# A nanobody interface on a Rhodococcus rhodnii acetyltransferase

The site on this Rhodococcus rhodnii acetyltransferase posed a problem of mixed chemistry. Small nonpolar side chains and exposed backbone lay among several acidic residues, spread over strands, helices and the end of the chain. A nanobody had to cover the nonpolar patches while providing for the polar groups beside them. All structures and binding effects described here were predicted by computation, and none was measured.

Target sequence: MTDTTVVDDPDNSRFVLRVGDAIAAFAEYRDEGAAREFFHTVTEPDFRGRGLARTLVEHALDDAEHRGLRVVPTCEYVAKVVSGEPRYQALVDG

Starting nanobody: QVQLQESGGGLVQAGGSLRLSCAASGTSVSSNIVGWYRQAPGKEREFVATILRRGSTYYADSVKGRFTISRDNAKNTVYLQMNSLKPEDTAVYYCAVLDMVRGFLFYWGQGTQVTVSS

This is the structural model for those sequences.
């Protein structure tokens, strides 16, 4: 079974998705007060087409909800994920 | 139907200014998140600026201090004032709306070309 994990890497201000030992995707953020701006999402070429970016972004949004943060989705991919889910829509900094 | 029409692009010398407009119909710019994105040849589309419903603004680091996003609710239009333009700002600029009223649909305009010559 392929082991997929998502963890917050606060030293580099990003969530990282790993498949085994390999970094397959990451989502970069920066915080201002209680707002977390997700400004860049990357899926490594060898890992594209597997839904990994969605898994990563949903984990990061769930974490923001748990922490009581508001989300600013300046990254196009994060904006797409937010737009498709009512519960993520509620997180958007308005 | 939601439609977004960008305008104001063109050719300008480095150091110059342009003002882009995004006229919206079928949705309200004051009720939604509206942003500008750009795509240079051979590159992926990247974030430039966004304005939230309450007026807070966010910018990519590469344009901060040079570009200003604003809106005119009466004209249902969002603007991008682009100052101190550089050749690396050359791209097709797209307006995008995250329509939070119609069930959170993501809409794009057709784009407007900005070319900055050295």
């Amino acid at each position: 079974m392929t082991d997929t994990t998502v963890v917050d890497d606060p030293d580099n201000s990003r969530f990282v998705l790993r498949v085994g030992d390999a970094i397959a995707a990451f989502a970069e953020y920066r915080d201002e007060g209680a707002a977390r701006e997700f400004f860049h999402t990357v899926t490594e070429p060898d890992f594209r087409g597997r839904g990994l970016a969605r898994t990563l972004v949903e984990h990061a949004l769930d974490d923001a909800e748990h922490r009581g943060l508001r989300v600013v989705p300046t990254c196009e991919y994060v904006a797409k994920v937010v737009s498709g889910e009512p519960r993520y829509q509620a997180l958007v900094d308005g | 139907q939601v439609q977004l029409q960008e305008s104001g692009g063109g050719l300008v010398q480095a150091g110059g200014s342009l003002r882009l407009s995004c006229a919206a119909s079928g949705t309200s710019v004051s009720s939604n998140i509206v942003g500008w994105y750009r795509q240079a040849p051979g590159k992926e589309r990247e974030f430039v600026a966004t304005i939230l419903r309450r007026g807070s603004t966010y910018y990519a680091d590469s344009v901060k201090g040079r570009f200003t996003i604003s809106r005119d609710n009466a004209k249902n239009t969002v603007y991008l004032q682009m100052n101190s333009l550089k050749p690396e700002d050359t791209a097709v600029y797209y307006c995008a709306v995250l329509d939070m009223v119609r069930g959170f649909l993501f809409y794009w305009g057709q784009g407007t070309q900005v070319t900055v010559s050295s």

Numbering is sequential along each chain and follows no antibody scheme. In the starting model, the binder's CDR3 lay against the target helices bearing A79, S83 and Q89, while CDR2 reached from target E37 and V72 to D93 and G94. Binder Y37, F47 and T50 gathered around target T74, and framework residues R45 and D61 formed salt bridges with target E76 and R30, respectively. Each round mutated the binder and compared the result with the parent sequence, meaning the best design up to that point.

## CDR3 and the tip of CDR2

Round 1 introduced L98Y in CDR3, and the predicted result was a setback. The leucine had rested against target S83, whereas the tyrosine variant could not be placed reliably on the target. A rigid aromatic ring may have been a poor match for the space beside this helix.

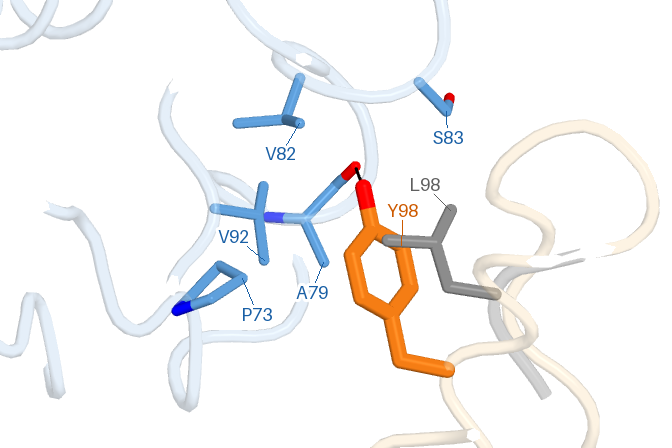
L98Y near target P73, A79, V82, S83 and V92, with the old side chain in gray, the new one in orange and target residues in blue. Here and below, any dashes link polar atoms that lie close in one sampled model; only those that persist from model to model count as bonds in the text.

In round 2, R53Y in CDR2 was combined with G103V in CDR3, and predicted binding was far worse than that of the parent sequence. Binder R53 had only grazed target G94, and binder G103 had made marginal contact with target S83 and Q89. The double mutant had no dependable binding geometry. Replacing glycine can restrict a loop's shape, but the effects of the two mutations could not be separated.

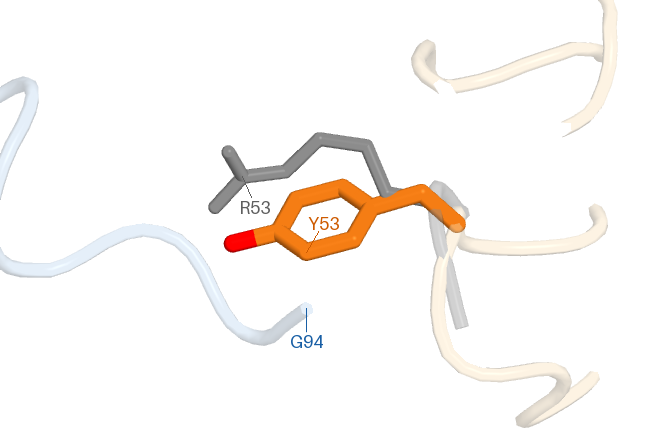
R53Y beside target G94.

In round 3, L98V rendered the binder less potent in the prediction. The leucine's contact with target S83 gave way to an uncertain arrangement of the complex. Since a smaller residue had now fared poorly as well as a larger one, the position appeared sensitive to shape as much as to volume.

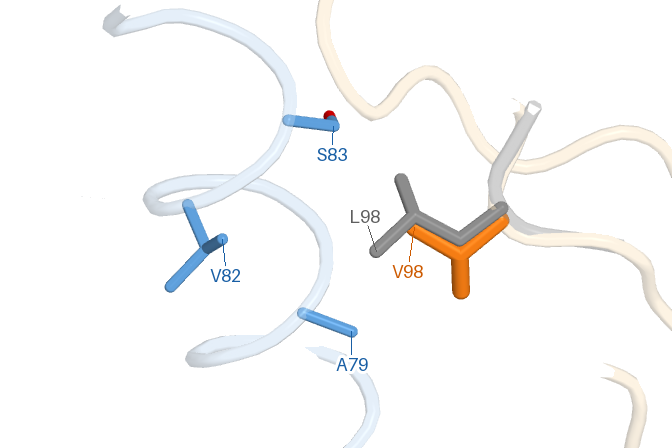
L98V laid onto the parent's pose, with target A79, V82 and S83.

Round 4 made F104W in CDR3, which amounted to a computed setback. The phenylalanine had lain against target S83 and Q89, with a backbone hydrogen bond to S83. Tryptophan preserved aromatic character but left the binding mode unresolved, possibly because its larger ring did not fit the same helical surface.

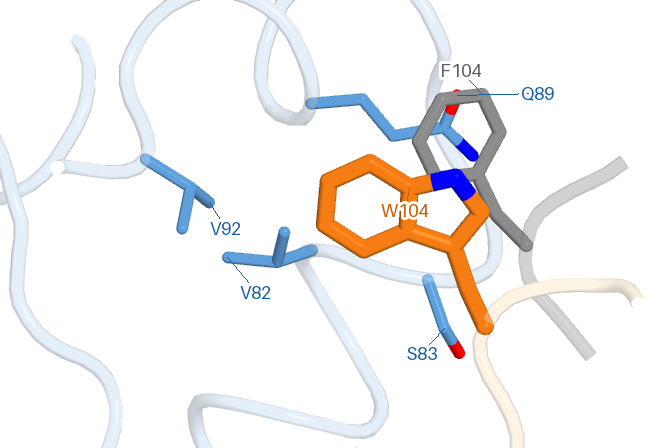
F104W with target V82, S83, Q89 and V92.

## The flanks of CDR2

After Y59Q in round 5, modelled binding was on par with that of the parent sequence. The tyrosine had made only glancing contact with target R30, and the glutamine formed a hydrogen bond to that residue through its own backbone. Such a bond needs no particular side chain, which suggested that the one at this peripheral position mattered little. The mutation was not retained.

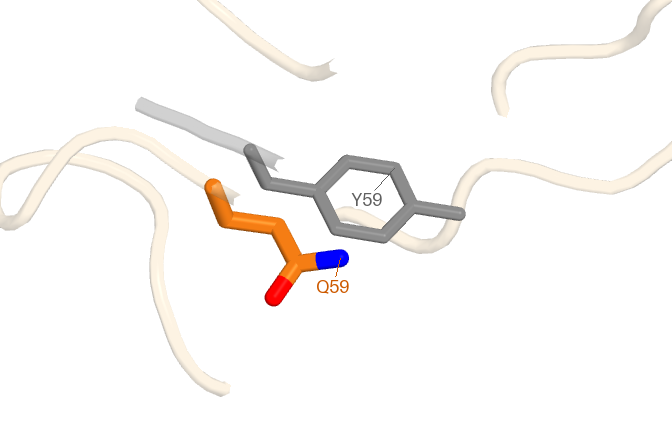
Y59Q, with no target residue close enough to be drawn.

T50E, in round 6, was predicted to make the binder far less potent. The threonine had sat against target T74, and no trustworthy complex emerged with glutamate. A longer, charged side chain would probably be costly to bury in this closely surrounded spot. The starting design remained the parent sequence.

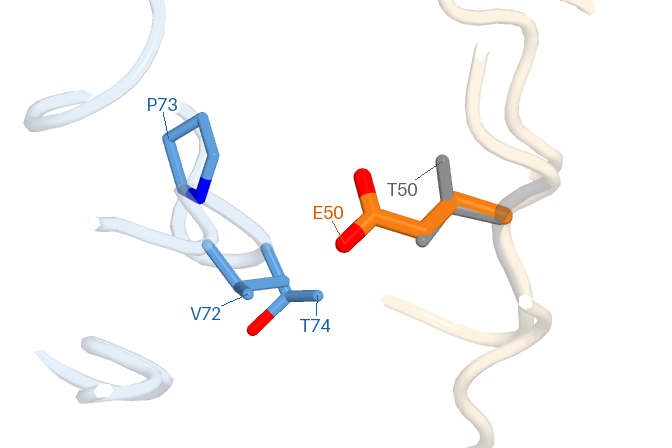
T50E laid onto the parent's pose, with target V72, P73 and T74.

## CDR1 and target P73

Round 7 introduced I33Q in CDR1, and the computed outcome was an improvement. The isoleucine had scarcely reached target V92, whereas glutamine formed a hydrogen bond to the backbone of target P73. Its longer, more flexible side chain apparently gave access to a loop that isoleucine had not engaged. The I33Q variant became the parent sequence.

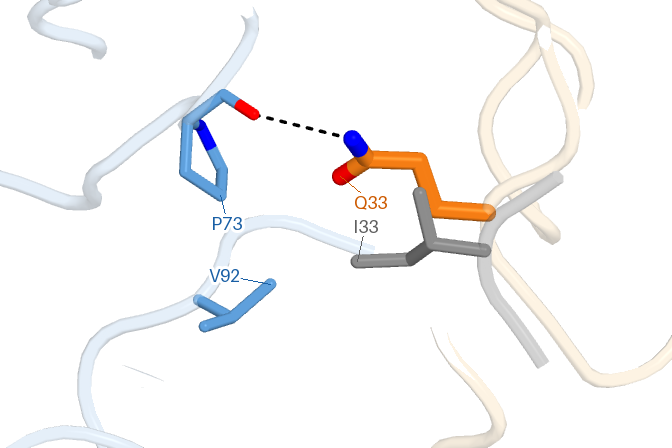
I33Q near target P73 and V92.

With Q33M in round 8, predicted binding was comparable to that of the parent sequence. Methionine exchanged the hydrogen bond for nonpolar contact with target P73 and T74. Elsewhere, a salt bridge that binder R54 made with target D93 in the parent was lost. Reaching P73 therefore seemed to matter more than whether the contact was polar. Glutamine was kept.

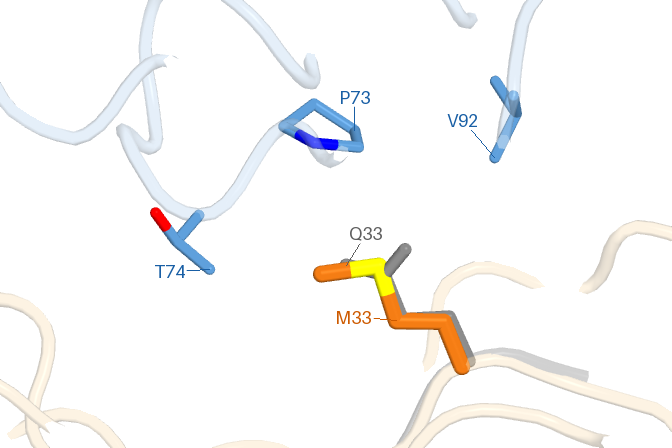
Q33M with target P73, T74 and V92.

## The body of CDR2 and the ends of CDR3

In round 9, L52K in CDR2 left the binder less potent in the model. The leucine had contacted target V72 and D93. Lysine kept these contacts, extended to G94 and formed a hydrogen bond to the D93 backbone, so the contacts alone did not explain the decline. One possibility was the cost of drawing a charged group out of water without a salt bridge to compensate.

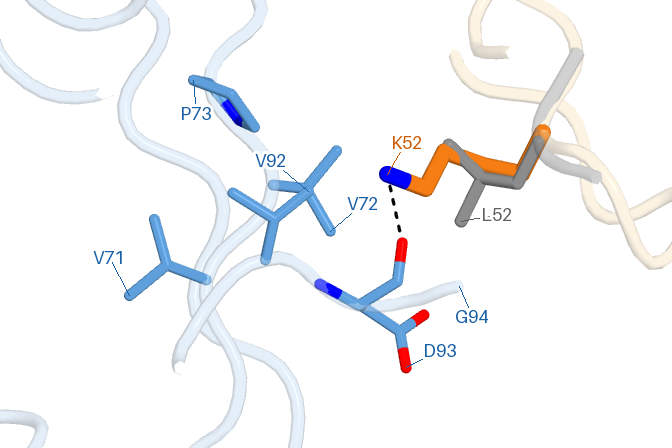
L52K among target V71, V72, P73, V92, D93 and G94.

Round 10 made Y58T in CDR2, a neutral change by prediction. The tyrosine had covered target E37 and V72. Threonine lost V72 but stayed against E37 and formed a hydrogen bond with it. The polar gain may have offset the lost coverage, and the aromatic ring appeared dispensable. The parent sequence was unchanged.

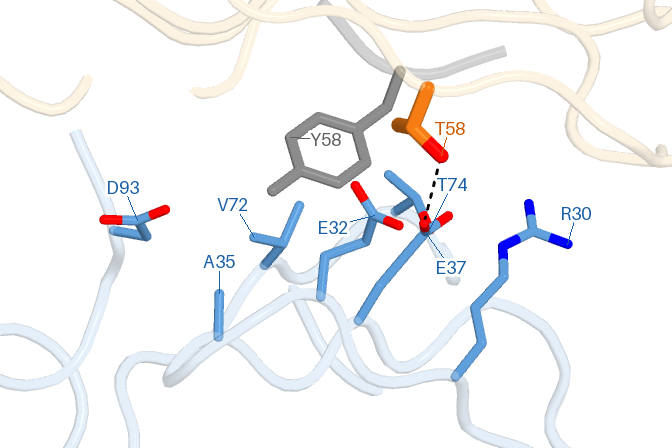
Y58T facing target E37 and V72, with R30, E32, A35, T74 and D93 also drawn.

After L98W in round 11, computed binding fell far below that of the parent sequence. In this parent, the leucine made only light contact with target P73, S83 and V92, yet the tryptophan variant found no well-defined position on the target. Light contact evidently did not imply room for a large ring, and the leucine may also have helped to shape CDR3.

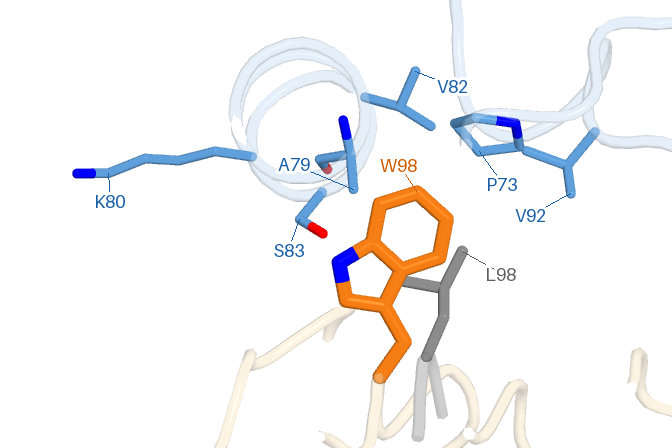
L98W with target P73, A79, K80, V82, S83 and V92.

In round 12, T50I together with L98I rendered the binder far less potent in the prediction. Binder T50 had contacted target T74, and binder L98 had brushed target P73, S83 and V92, but the variant's placement was too uncertain to assign new contacts. Isoleucine removes the threonine hydroxyl at one position and moves the leucine's branch toward the backbone at the other. Either mutation, or both, could have been responsible.

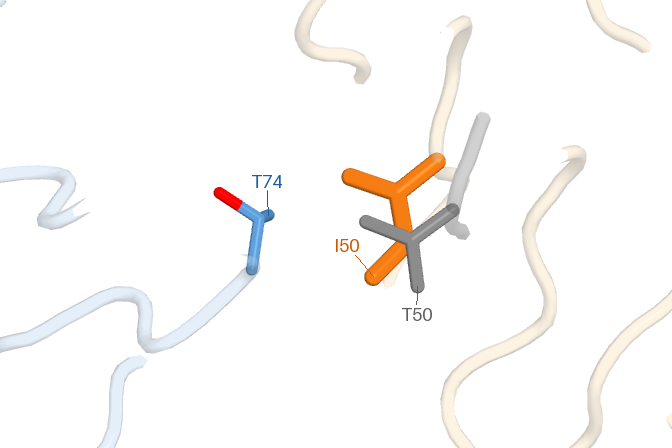
T50I beside target T74.

Round 13 introduced Y58M, and the predicted result was a large improvement. Methionine lay against target E37 and V72, as tyrosine had, and the changes in contact came elsewhere. Binder E44 gained a hydrogen bond to target H40, binder F47 met target E37, and binder L98 settled against target P73, while the salt bridge from binder R45 to target E76 was lost. A flexible side chain, slimmer than tyrosine but with more reach than threonine, may have let the nanobody seat differently while still covering V72. This variant, carrying I33Q and Y58M, became the parent sequence.

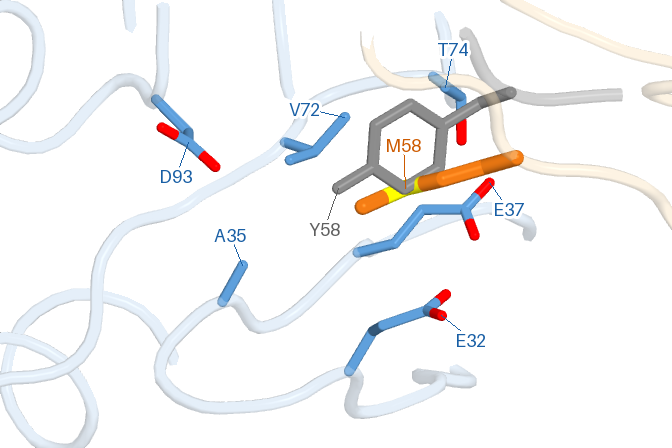
Y58M facing target E37 and V72, with E32, A35, T74 and D93 also drawn.

With L98P and F106S in round 14, both in CDR3, modelled binding was much worse than that of the parent sequence. The leucine had contacted target P73 and the phenylalanine had covered target E76 and A79. No credible docking was obtained for the double mutant. Proline could have distorted the backbone and serine would remove much nonpolar surface, though neither was tested alone.

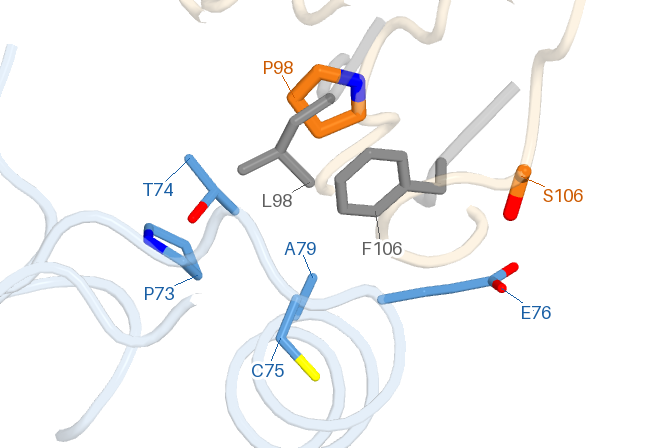
L98P and F106S laid onto the parent's pose, with target P73, T74, C75, E76 and A79.

## The tip of CDR2 and the end of the target chain

In round 15, R53S with R54K was predicted to make the binder more potent. Binder R53 had simply leaned on target G94, whereas serine bonded to the G94 backbone through both its own backbone and its hydroxyl. Binder R54 had bridged to target D93 and hydrogen-bonded to G94, but lay close to the like charge of target R70. Lysine kept the salt bridge and made a backbone-to-backbone bond with G94, without that close approach. Added hydrogen bonding and reduced repulsion may both have contributed. The pair was carried into the parent sequence.

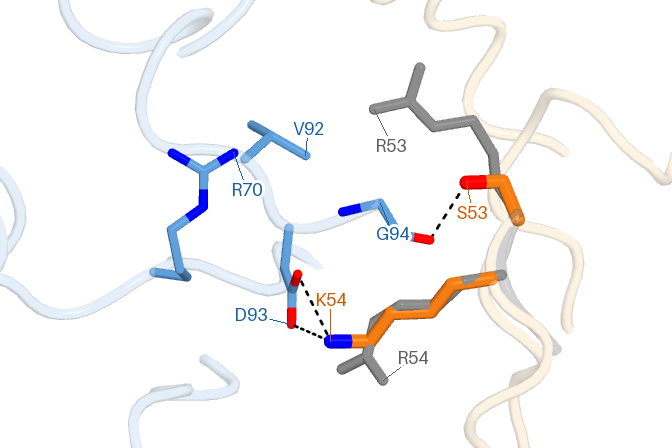
R53S and R54K with target R70, V92, D93 and G94.

Round 16 made S53D, which the computation marked as a setback. Aspartate still touched target G94 but lost the serine's hydrogen bonds. Its carboxylate normally cannot donate a hydrogen bond, and it may also have been repelled by the acidic end of the target chain. Serine was retained.

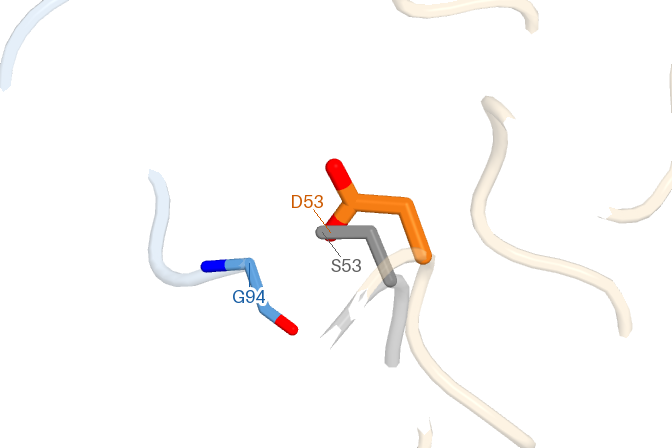
S53D beside target G94.

## The interface as a whole

The best design carried I33Q, R53S, R54K and Y58M. Its predicted binding was far better than that of the starting nanobody, and its interface was modelled with confidence.

Final nanobody: QVQLQESGGGLVQAGGSLRLSCAASGTSVSSNQVGWYRQAPGKEREFVATILSKGSTMYADSVKGRFTISRDNAKNTVYLQMNSLKPEDTAVYYCAVLDMVRGFLFYWGQGTQVTVSS

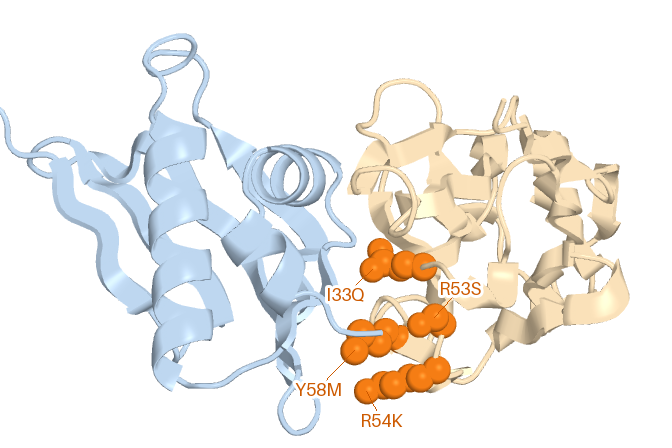
The final complex, with the target in pale blue, the binder in pale orange and the side chains that differ from the start as orange spheres.

The predictions favored a flexible, nonpolar methionine at binder position 58, over target E37 and V72, and a long, unbranched glutamine or methionine at position 33, reaching target P73. At the end of the target chain they favored nonpolar L52, followed by the combination of a small hydrogen-bond donor at 53 for target G94 and lysine at 54 for target D93.

The favored designs also kept compact T50 against target T74, leucine at 98 beside target P73, and F104 and F106 on the target helices. Binder Y37, E44, F47, D61, M100 and W108 completed the modelled interface, although their importance was not tested by mutation. The predictions argued against glutamate at 50, lysine at 52, aspartate at 53, a larger ring at 104, and either aromatic bulk or valine at 98. Despite the target's many acidic residues, they favored fitting its shape and satisfying its exposed backbone over introducing new charges.